Nanobody substitutions against a bacterial nuclear transport factor 2 family protein

The nanobody covers a patch of strands, loops and neighbouring helix on its target, a bacterial nuclear transport factor 2 family protein. Nothing here is measured: the structures are models, and every judgement about binding comes from a computed assessment of the interface.

Target sequence: MKSNKELVTAFAKTWNNLDSSFIRDLLDPDFHYASQWVLDEIKNKEDYLSYLDKKLQAISNSGTRLIAELGEHENKYCLVLNQIQNGRANKVTFLIETKNGKLLRADTCMIPDPKEIKMLNIIPK

Starting nanobody: QVQLVESGGGLVQAGGSLRLSCAASGFTVSRGGMHWYRQAPGKEREWVAAIFGSGGRTHYADSVKGRFTISRDNAKNTVYLQMNSLKPEDTAVYYCNVAMPSPTLIFAQYWGQGTQVTVSS

The two are predicted to dock like this:
């Protein structure tokens, strides 16, 4: 059974390699994704993977840089995603919930702000 | 092209009120997350309030809860910030921000130019 750190690390590798295979077998069937920023919500694994695969392919085709870095918030591992828009860096908090060795939920967050995240200086590849 | 233009700033006595407007073009305000931020001299920009989605759900920073109200008018494609019981510490440039879905980003952000609010003691 994978630990919280191992599960979050697999999600970081997904973003850093633009490859969902790192998490495909780690997602709970009822995986829930939501975004505080744009009010997106996806309520199961299959729909999330379809959404994610399209986004990862578009990022790959565009040559846009995206970096996922490990952090901690409230004694849990999380990610900070660093993206570039029009030459400007933007950091985004990405919180992850796990249960029974599976990824249960991820949230693209406005709160907590990335400045509130304890950065671990680890970029899994 | 997404464009956000703030207005309604000014000078006001402590205890007074102002209403800020953010007129949007190039997108529909009900489709994104609309936010107000502020930046006081020498400080980092801080989040103030947000309004999301077609249902208009709102959130506020603790420092402004009960005094500030975010709202929107979908017909005018405009977001408002009603600021009551203003304090000198509310003095800042207030910025409108929108977050939008994007195929090649986690989400895209766009900022207005800002409007100055000055609260005299």
């Amino acid at each position: 059974m994978k630990s919280n750190k191992e599960l979050v690390t697999a999600f970081a590798k997904t973003w850093n390699n633009l490859d969902s295979s790192f998490i495909r077998d780690l997602l709970d069937p009822d995986f829930h994704y939501a975004s505080q920023w744009v009010l997106d919500e996806i309520k199961n694994k299959e729909d999330y993977l379809s959404y994610l695969d399209k986004k990862l392919q578009a990022i790959s085709n565009s040559g846009t840089r995206l970096i996922a870095e490990l952090g901690e918030h409230e004694n849990k591992y999380c990610l900070v995603l660093n993206q570039i828009q029009n030459g400007r860096a933007n950091k985004v908090t990405f919180l992850i919930e796990t249960k029974n060795g599976k990824l249960l939920r991820a949230d693209t967050c406005m709160i907590p702000d990335p400045k509130e995240i304890k950065m671990l200086n680890i970029i899994p590849k | 092209q997404v464009q956000l233009v703030e207005s309604g700033g000014g000078l006001v006595q402590a205890g007074g009120s102002l209403r800020l407007s953010c007129a949007a073009s190039g997108f529909t305000v009900s489709r994104g997350g609309m936010h107000w931020y502020r930046q006081a001299p020498g400080k980092e920009r801080e989040w103030v309030a947000a309004i999301f989605g077609s249902g208009g759900r709102t959130h506020y920073a603790d420092s402004v809860k009960g005094r500030f109200t975010i709202s929107r008018d979908n017909a005018k494609n405009t977001v408002y910030l009603q600021m009551n019981s203003l304090k000198p510490e509310d003095t800042a440039v207030y910025y409108c921000n929108v977050a939008m879905p994007s195929p090649t980003l986690i989400f895209a952000q766009y900022w207005g130019q800002g409007t100055q609010v000055t609260v005299s003691s």

Residues are numbered sequentially along each chain, not by an antibody scheme. Substitutions are always in the nanobody, and each variant is compared with the parent sequence, the best design up to that point.

1. F52->Y adds a hydroxyl to a CDR2 ring that rests against target Q36 and M110. Predicted stability is about the same. Tyrosine keeps the Q36 contact but loses M110, and the hydroxyl finds no partner. The parent sequence stays.

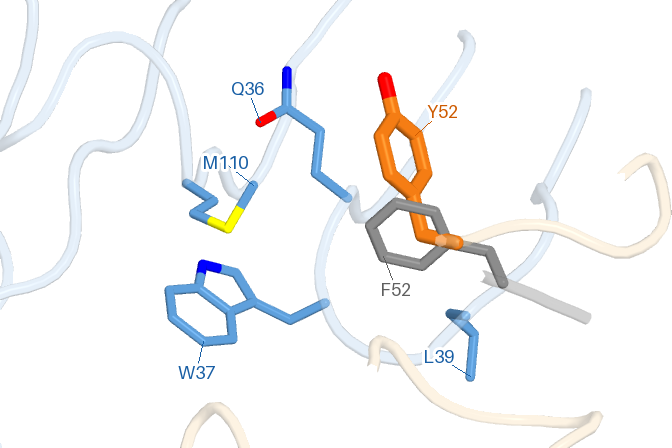
F52->Y beside target Q36 and M110, with the old side chain gray, the new one orange and target residues blue. The close-ups each come from a single predicted structure, whose polar contacts are dashed; the text counts only contacts that most of the models share.

2. L105->A shortens a CDR3 side chain lying across target Q83 and Q85, whose backbone hydrogen-bonds to target K55. This is predicted to destabilize the complex severely. The backbone bond survives, but both side-chain contacts go, and neighbouring I106 and F107 lose target W15 and T108. Bulk here probably helps seat the whole loop.

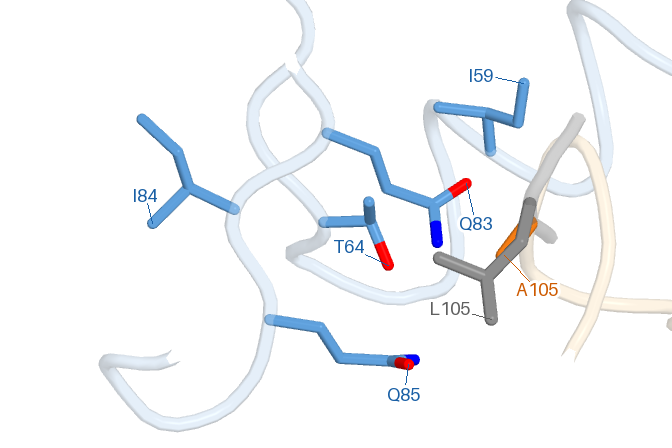
L105->A near target T64, Q83 and Q85.

3. T104->S/F107->E changes two CDR3 residues: T104 touches target A58 and S62, while F107 sits among target W37, V92 and T108. The pair is predicted to destabilize the complex greatly, and no reliable binding mode emerges. A carboxylate in the ring's largely nonpolar site is the likelier cause, though neither substitution is tested alone.

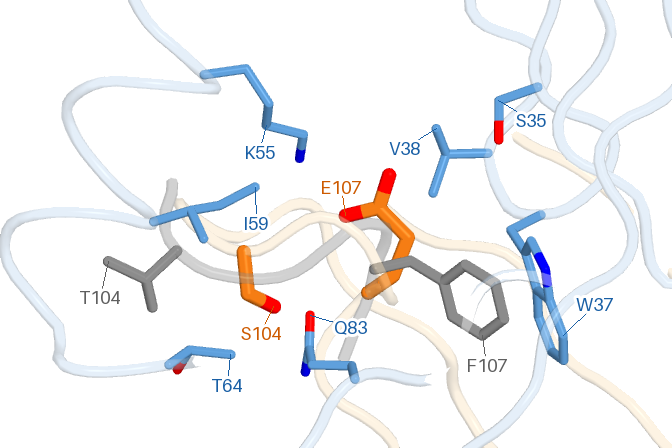
T104->S/F107->E with target W37, T64 and Q83.

4. G33->A adds a methyl group in CDR1, where glycine only grazes target W37. The complex is predicted to be about as stable as before. Alanine contacts W37 and forms a backbone hydrogen bond with it, while binder F52 loses target Q36, perhaps offsetting the gain. The substitution is not kept.

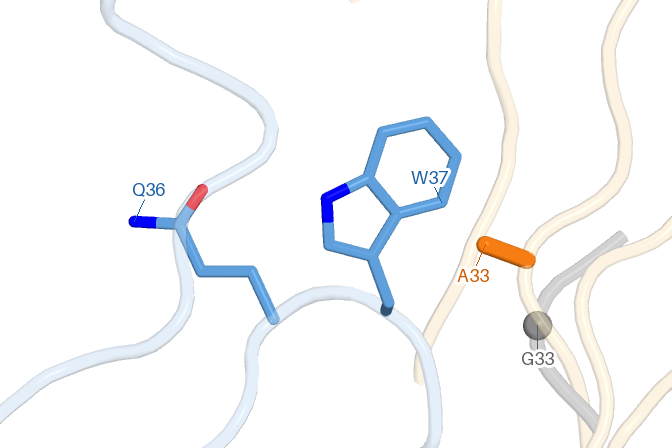
G33->A beside target Q36 and W37.

5. H35->R/F52->Y replaces the CDR1 histidine lying against target W37 and M110, along with the ring touching Q36 and M110. Together they are predicted to destabilize the complex strongly. The nanobody shifts: R35 bonds to the backbone of target Q36 and W37, and Y52 moves to target L39 and D40. CDR3 loses target W15, A58 and Q85, which probably outweighs the new contacts.

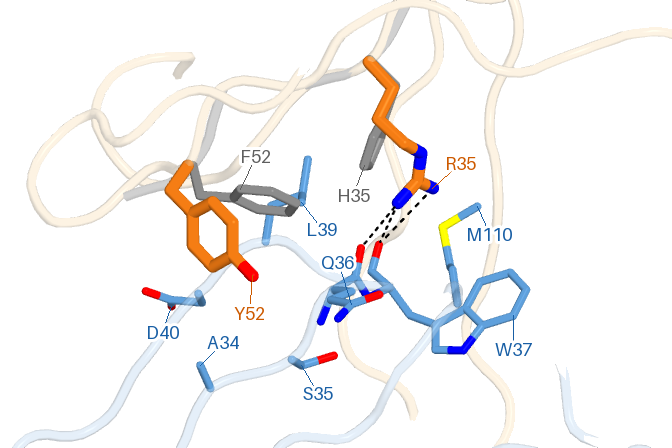
H35->R/F52->Y near target Q36, W37, L39 and D40, with the old binder laid onto the new pose.

6. R31->S/H35->R pairs the same histidine replacement with removal of a CDR1 arginine that has no lasting target contact. This variant is predicted to stabilize the complex and becomes the parent sequence. R35 keeps target W37 and M110 and adds a hydrogen bond to the W37 backbone, while S31 just brushes target L39. The new bond may help, but credit cannot be divided. Arginine at 35 alone evidently does not explain variant 5.

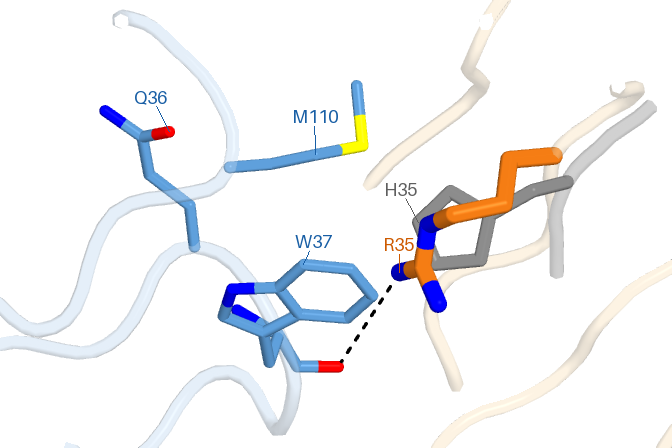
H35->R with target Q36, W37 and M110.

7. Q109->L alters a CDR3 glutamine that touches target W37 and bonds through its backbone to target Q85. The substitution is predicted to stabilize the complex and is carried forward. Leucine retains both interactions and adds contact with target N90, and a nonpolar side chain plausibly suits the tryptophan better. Elsewhere, R35 now bonds to the target M110 backbone and forms a salt bridge with target D113.

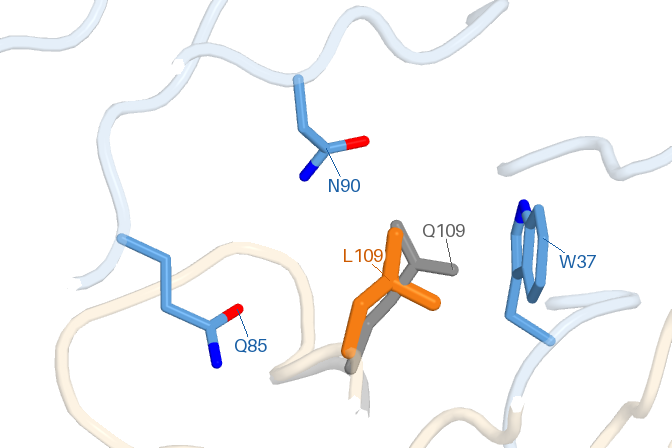
Q109->L among target W37, Q85 and N90.

8. R35->K/I51->Y/T104->S/L105->F spans all three CDRs. R35 engages target W37, M110 and D113, I51 skims M110, T104 touches A58 and S62, and L105 covers Q83 and Q85. The combination is predicted to stabilize the complex, giving a new parent sequence. K35 preserves the arginine's interactions, and Y51 remains peripheral. S104 makes backbone hydrogen bonds to target S62 and T64, F105 extends to T64, and binder framework Y37 bonds to target D113. A closer CDR3 fit may contribute, but no substitution is isolated.

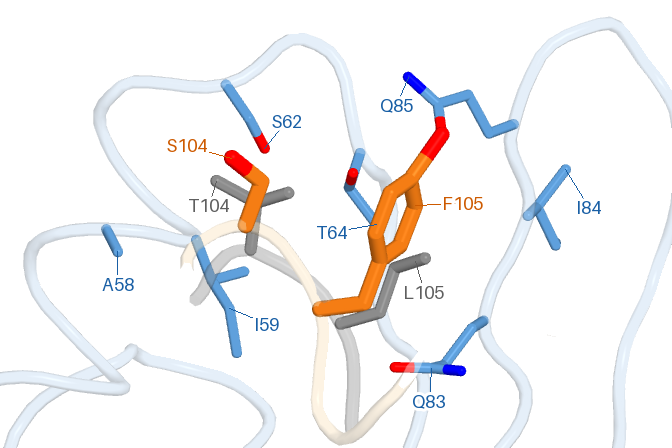
T104->S/L105->F with target S62, T64, Q83 and Q85.

9. I106->R changes the CDR3 residue nestled among target W15, L66 and L81, with backbone bonds to K55 and Q83. It is predicted to destabilize the complex severely. The model finds no dependable placement for the nanobody, probably because this hydrophobic pocket cannot accommodate a long, charged side chain.

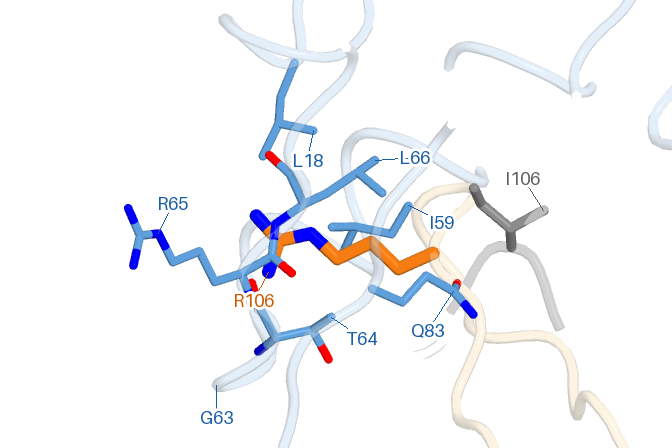
I106->R near target I59, L66 and Q83, with the variant laid onto the earlier design's pose.

10. F105->L/L109->K replaces the ring over target T64, Q83 and Q85 and the leucine against W37 and N90. The changes are predicted to destabilize the complex. Both new residues keep those partners, and K109 adds a bond to the target K91 backbone, but CDR2 loses its bonds to target S35 and Q36. That loss, a smaller surface at 105 or charge beside the tryptophan could each contribute.

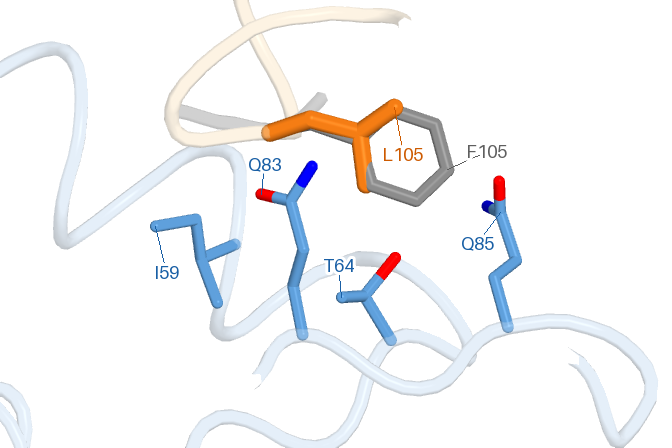
F105->L over target T64, Q83 and Q85.

11. G53->P affects a CDR2 glycine that shares a backbone hydrogen bond with target Q36. Predicted stability barely moves. Proline, which lacks an amide hydrogen, gives up that bond, and binder S54 loses its own to target S35. New contacts with target Q36 through L39 seem to compensate, and the parent sequence stands.

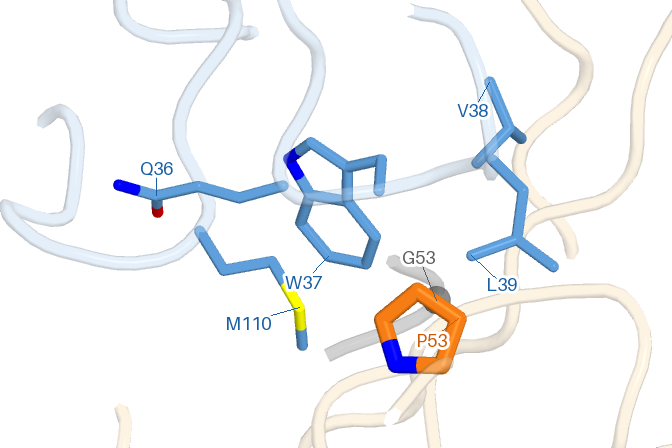
G53->P against target Q36, W37, V38 and L39.

12. S54->L/F105->Q removes a CDR2 serine that bonds to the target S35 backbone and touches L39, plus the ring over T64, Q83 and Q85. This pairing is predicted to destabilize the complex. L54 finds no stable partner, and binder G53 loses its bond to target Q36. Q105 hydrogen-bonds to target Q85 but gives up T64, so either site could be responsible.

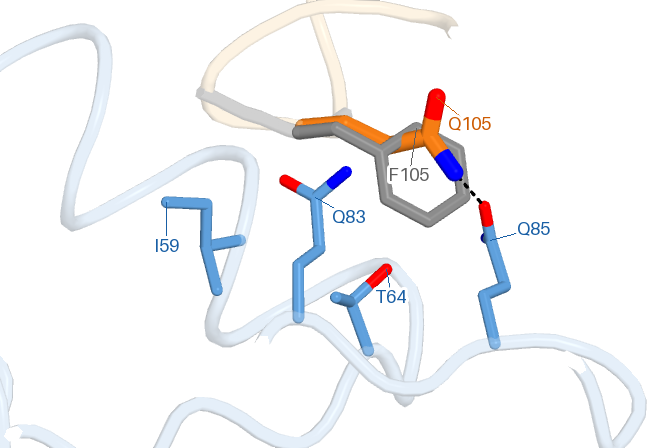
F105->Q near target T64, Q83 and Q85.

13. K35->M/S104->Y exchanges the lysine paired with target D113 and the serine bonded through its backbone to S62 and T64. The variant is predicted to destabilize the complex heavily. M35 touches target M110 and I111 but cannot form the salt bridge, and binder Y37 also lets go of D113. Y104 keeps only the T64 bond, and CDR2's bonds to target S35 and Q36 disappear. Losing the charge pair is a plausible cause, though the tyrosine may share the blame.

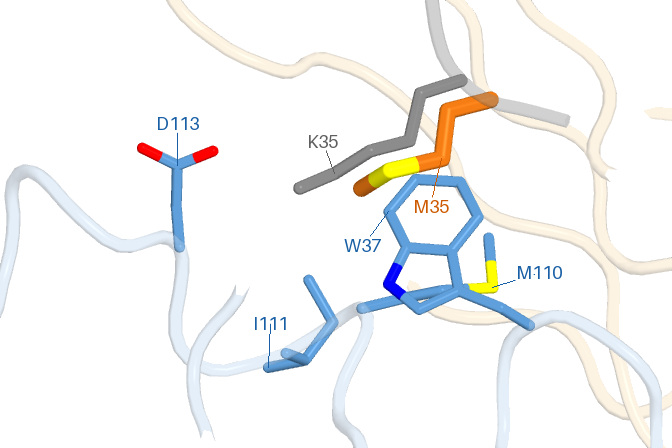
K35->M with target W37, M110, I111 and D113.

14. S54->R lengthens the serine that touches target L39 and bonds to the S35 backbone. The predicted stability of the complex is essentially unchanged. Arginine keeps L39 and trades the hydrogen bond for a salt bridge with target E41, apparently an even exchange. Serine is retained.

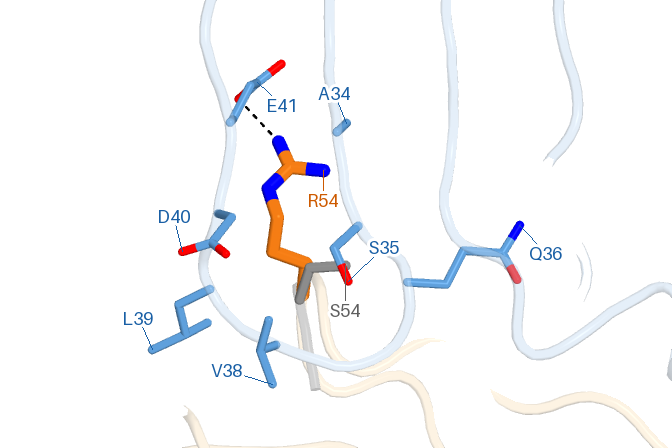
S54->R near target S35, L39 and E41.

15. P103->V replaces a CDR3 proline in only glancing contact with target K55, A58 and I59. No real change in stability is predicted. Valine likewise just skirts K55 and A58, suggesting that this side chain contributes little. Proline stays.

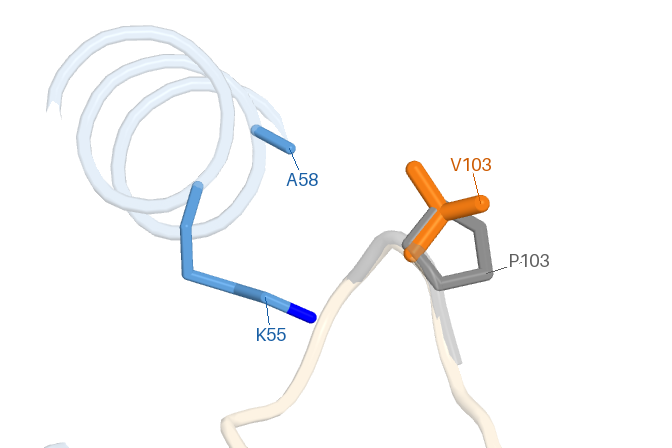
P103->V beside target K55 and A58.

16. G33->F/L109->T alters two residues at target W37: G33 shares a backbone bond with it, and L109 lies against it and N90. Jointly they are predicted to destabilize the complex by a wide margin. F33 contacts target Q36, W37, M110 and I111 but loses the backbone bond, while binder K35 loses W37 and M110. T109 only brushes N90. The ring probably crowds the lysine where alanine was tolerated earlier, although the shorter side chain at 109 may also matter.

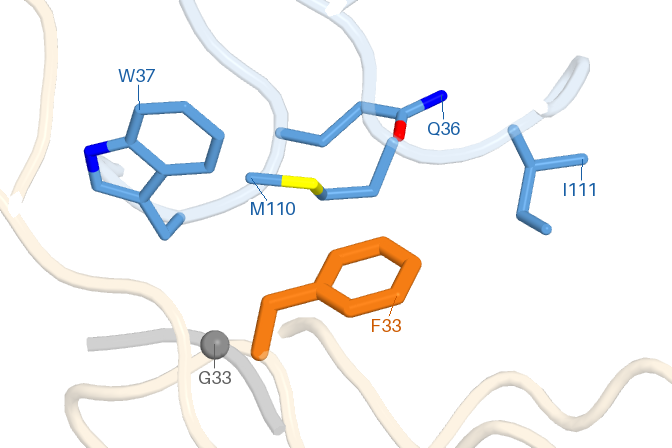
G33->F among target Q36, W37, M110 and I111.

17. S31->R/S54->D restores arginine at a position that grazes target V38 and puts an acid in place of the serine touching S35 and L39. The result is predicted to destabilize the complex. R31 makes only faint contact with target L39, D54 has no consistent partner, and binder G53 loses its bond to target Q36. Nearby target D40 and E41 may repel the aspartate, but its effect is not isolated.

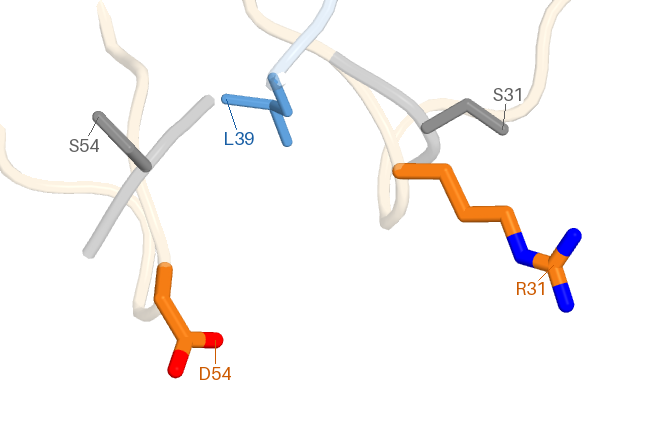
S31->R/S54->D near target L39, with the old binder laid onto the new pose.

The best design is variant 8, which differs from the start by R31->S/H35->K/I51->Y/T104->S/L105->F/Q109->L. It is predicted to form a far more stable complex, with a confidently modelled interface.

Final nanobody: QVQLVESGGGLVQAGGSLRLSCAASGFTVSSGGMKWYRQAPGKEREWVAAYFGSGGRTHYADSVKGRFTISRDNAKNTVYLQMNSLKPEDTAVYYCNVAMPSPSFIFALYWGQGTQVTVSS

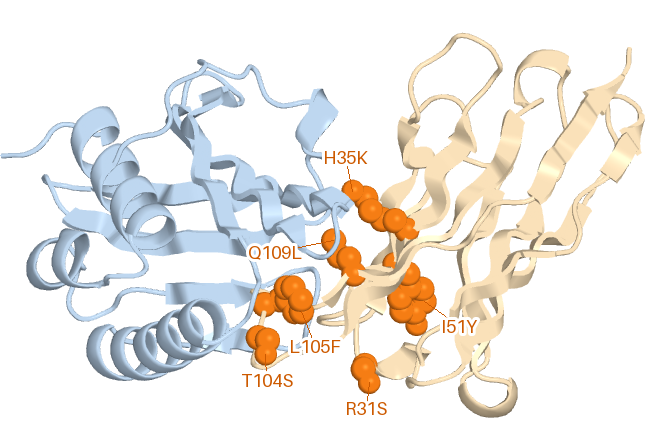
The final complex, with the target pale blue, the binder pale orange and side chains that differ from the start as orange spheres.

Against this target, the predictions favor a hydrophobic CDR3 held by backbone hydrogen bonds to target K55, S62, T64 and Q83. Binder I106 fills the pocket of target W15, L66 and L81, and F107 lies among target W37, V38, V92 and T108. Position 105 suits a large nonpolar side chain, and leucine is preferred to glutamine at 109. Beside this core, the favored designs carry lysine or arginine at 35, reaching target D113, and a small residue at 33 against target W37.

Binder positions 53, 54 and 103 each accept at least one replacement without predicted gain, although variants with leucine or aspartate at 54 fare worse. The clearest things to avoid are charge at 106 and truncation at 105. On the weaker evidence of paired substitutions, the predictions also disfavor charge at 107, a ring at 33 and losing the positive charge at 35.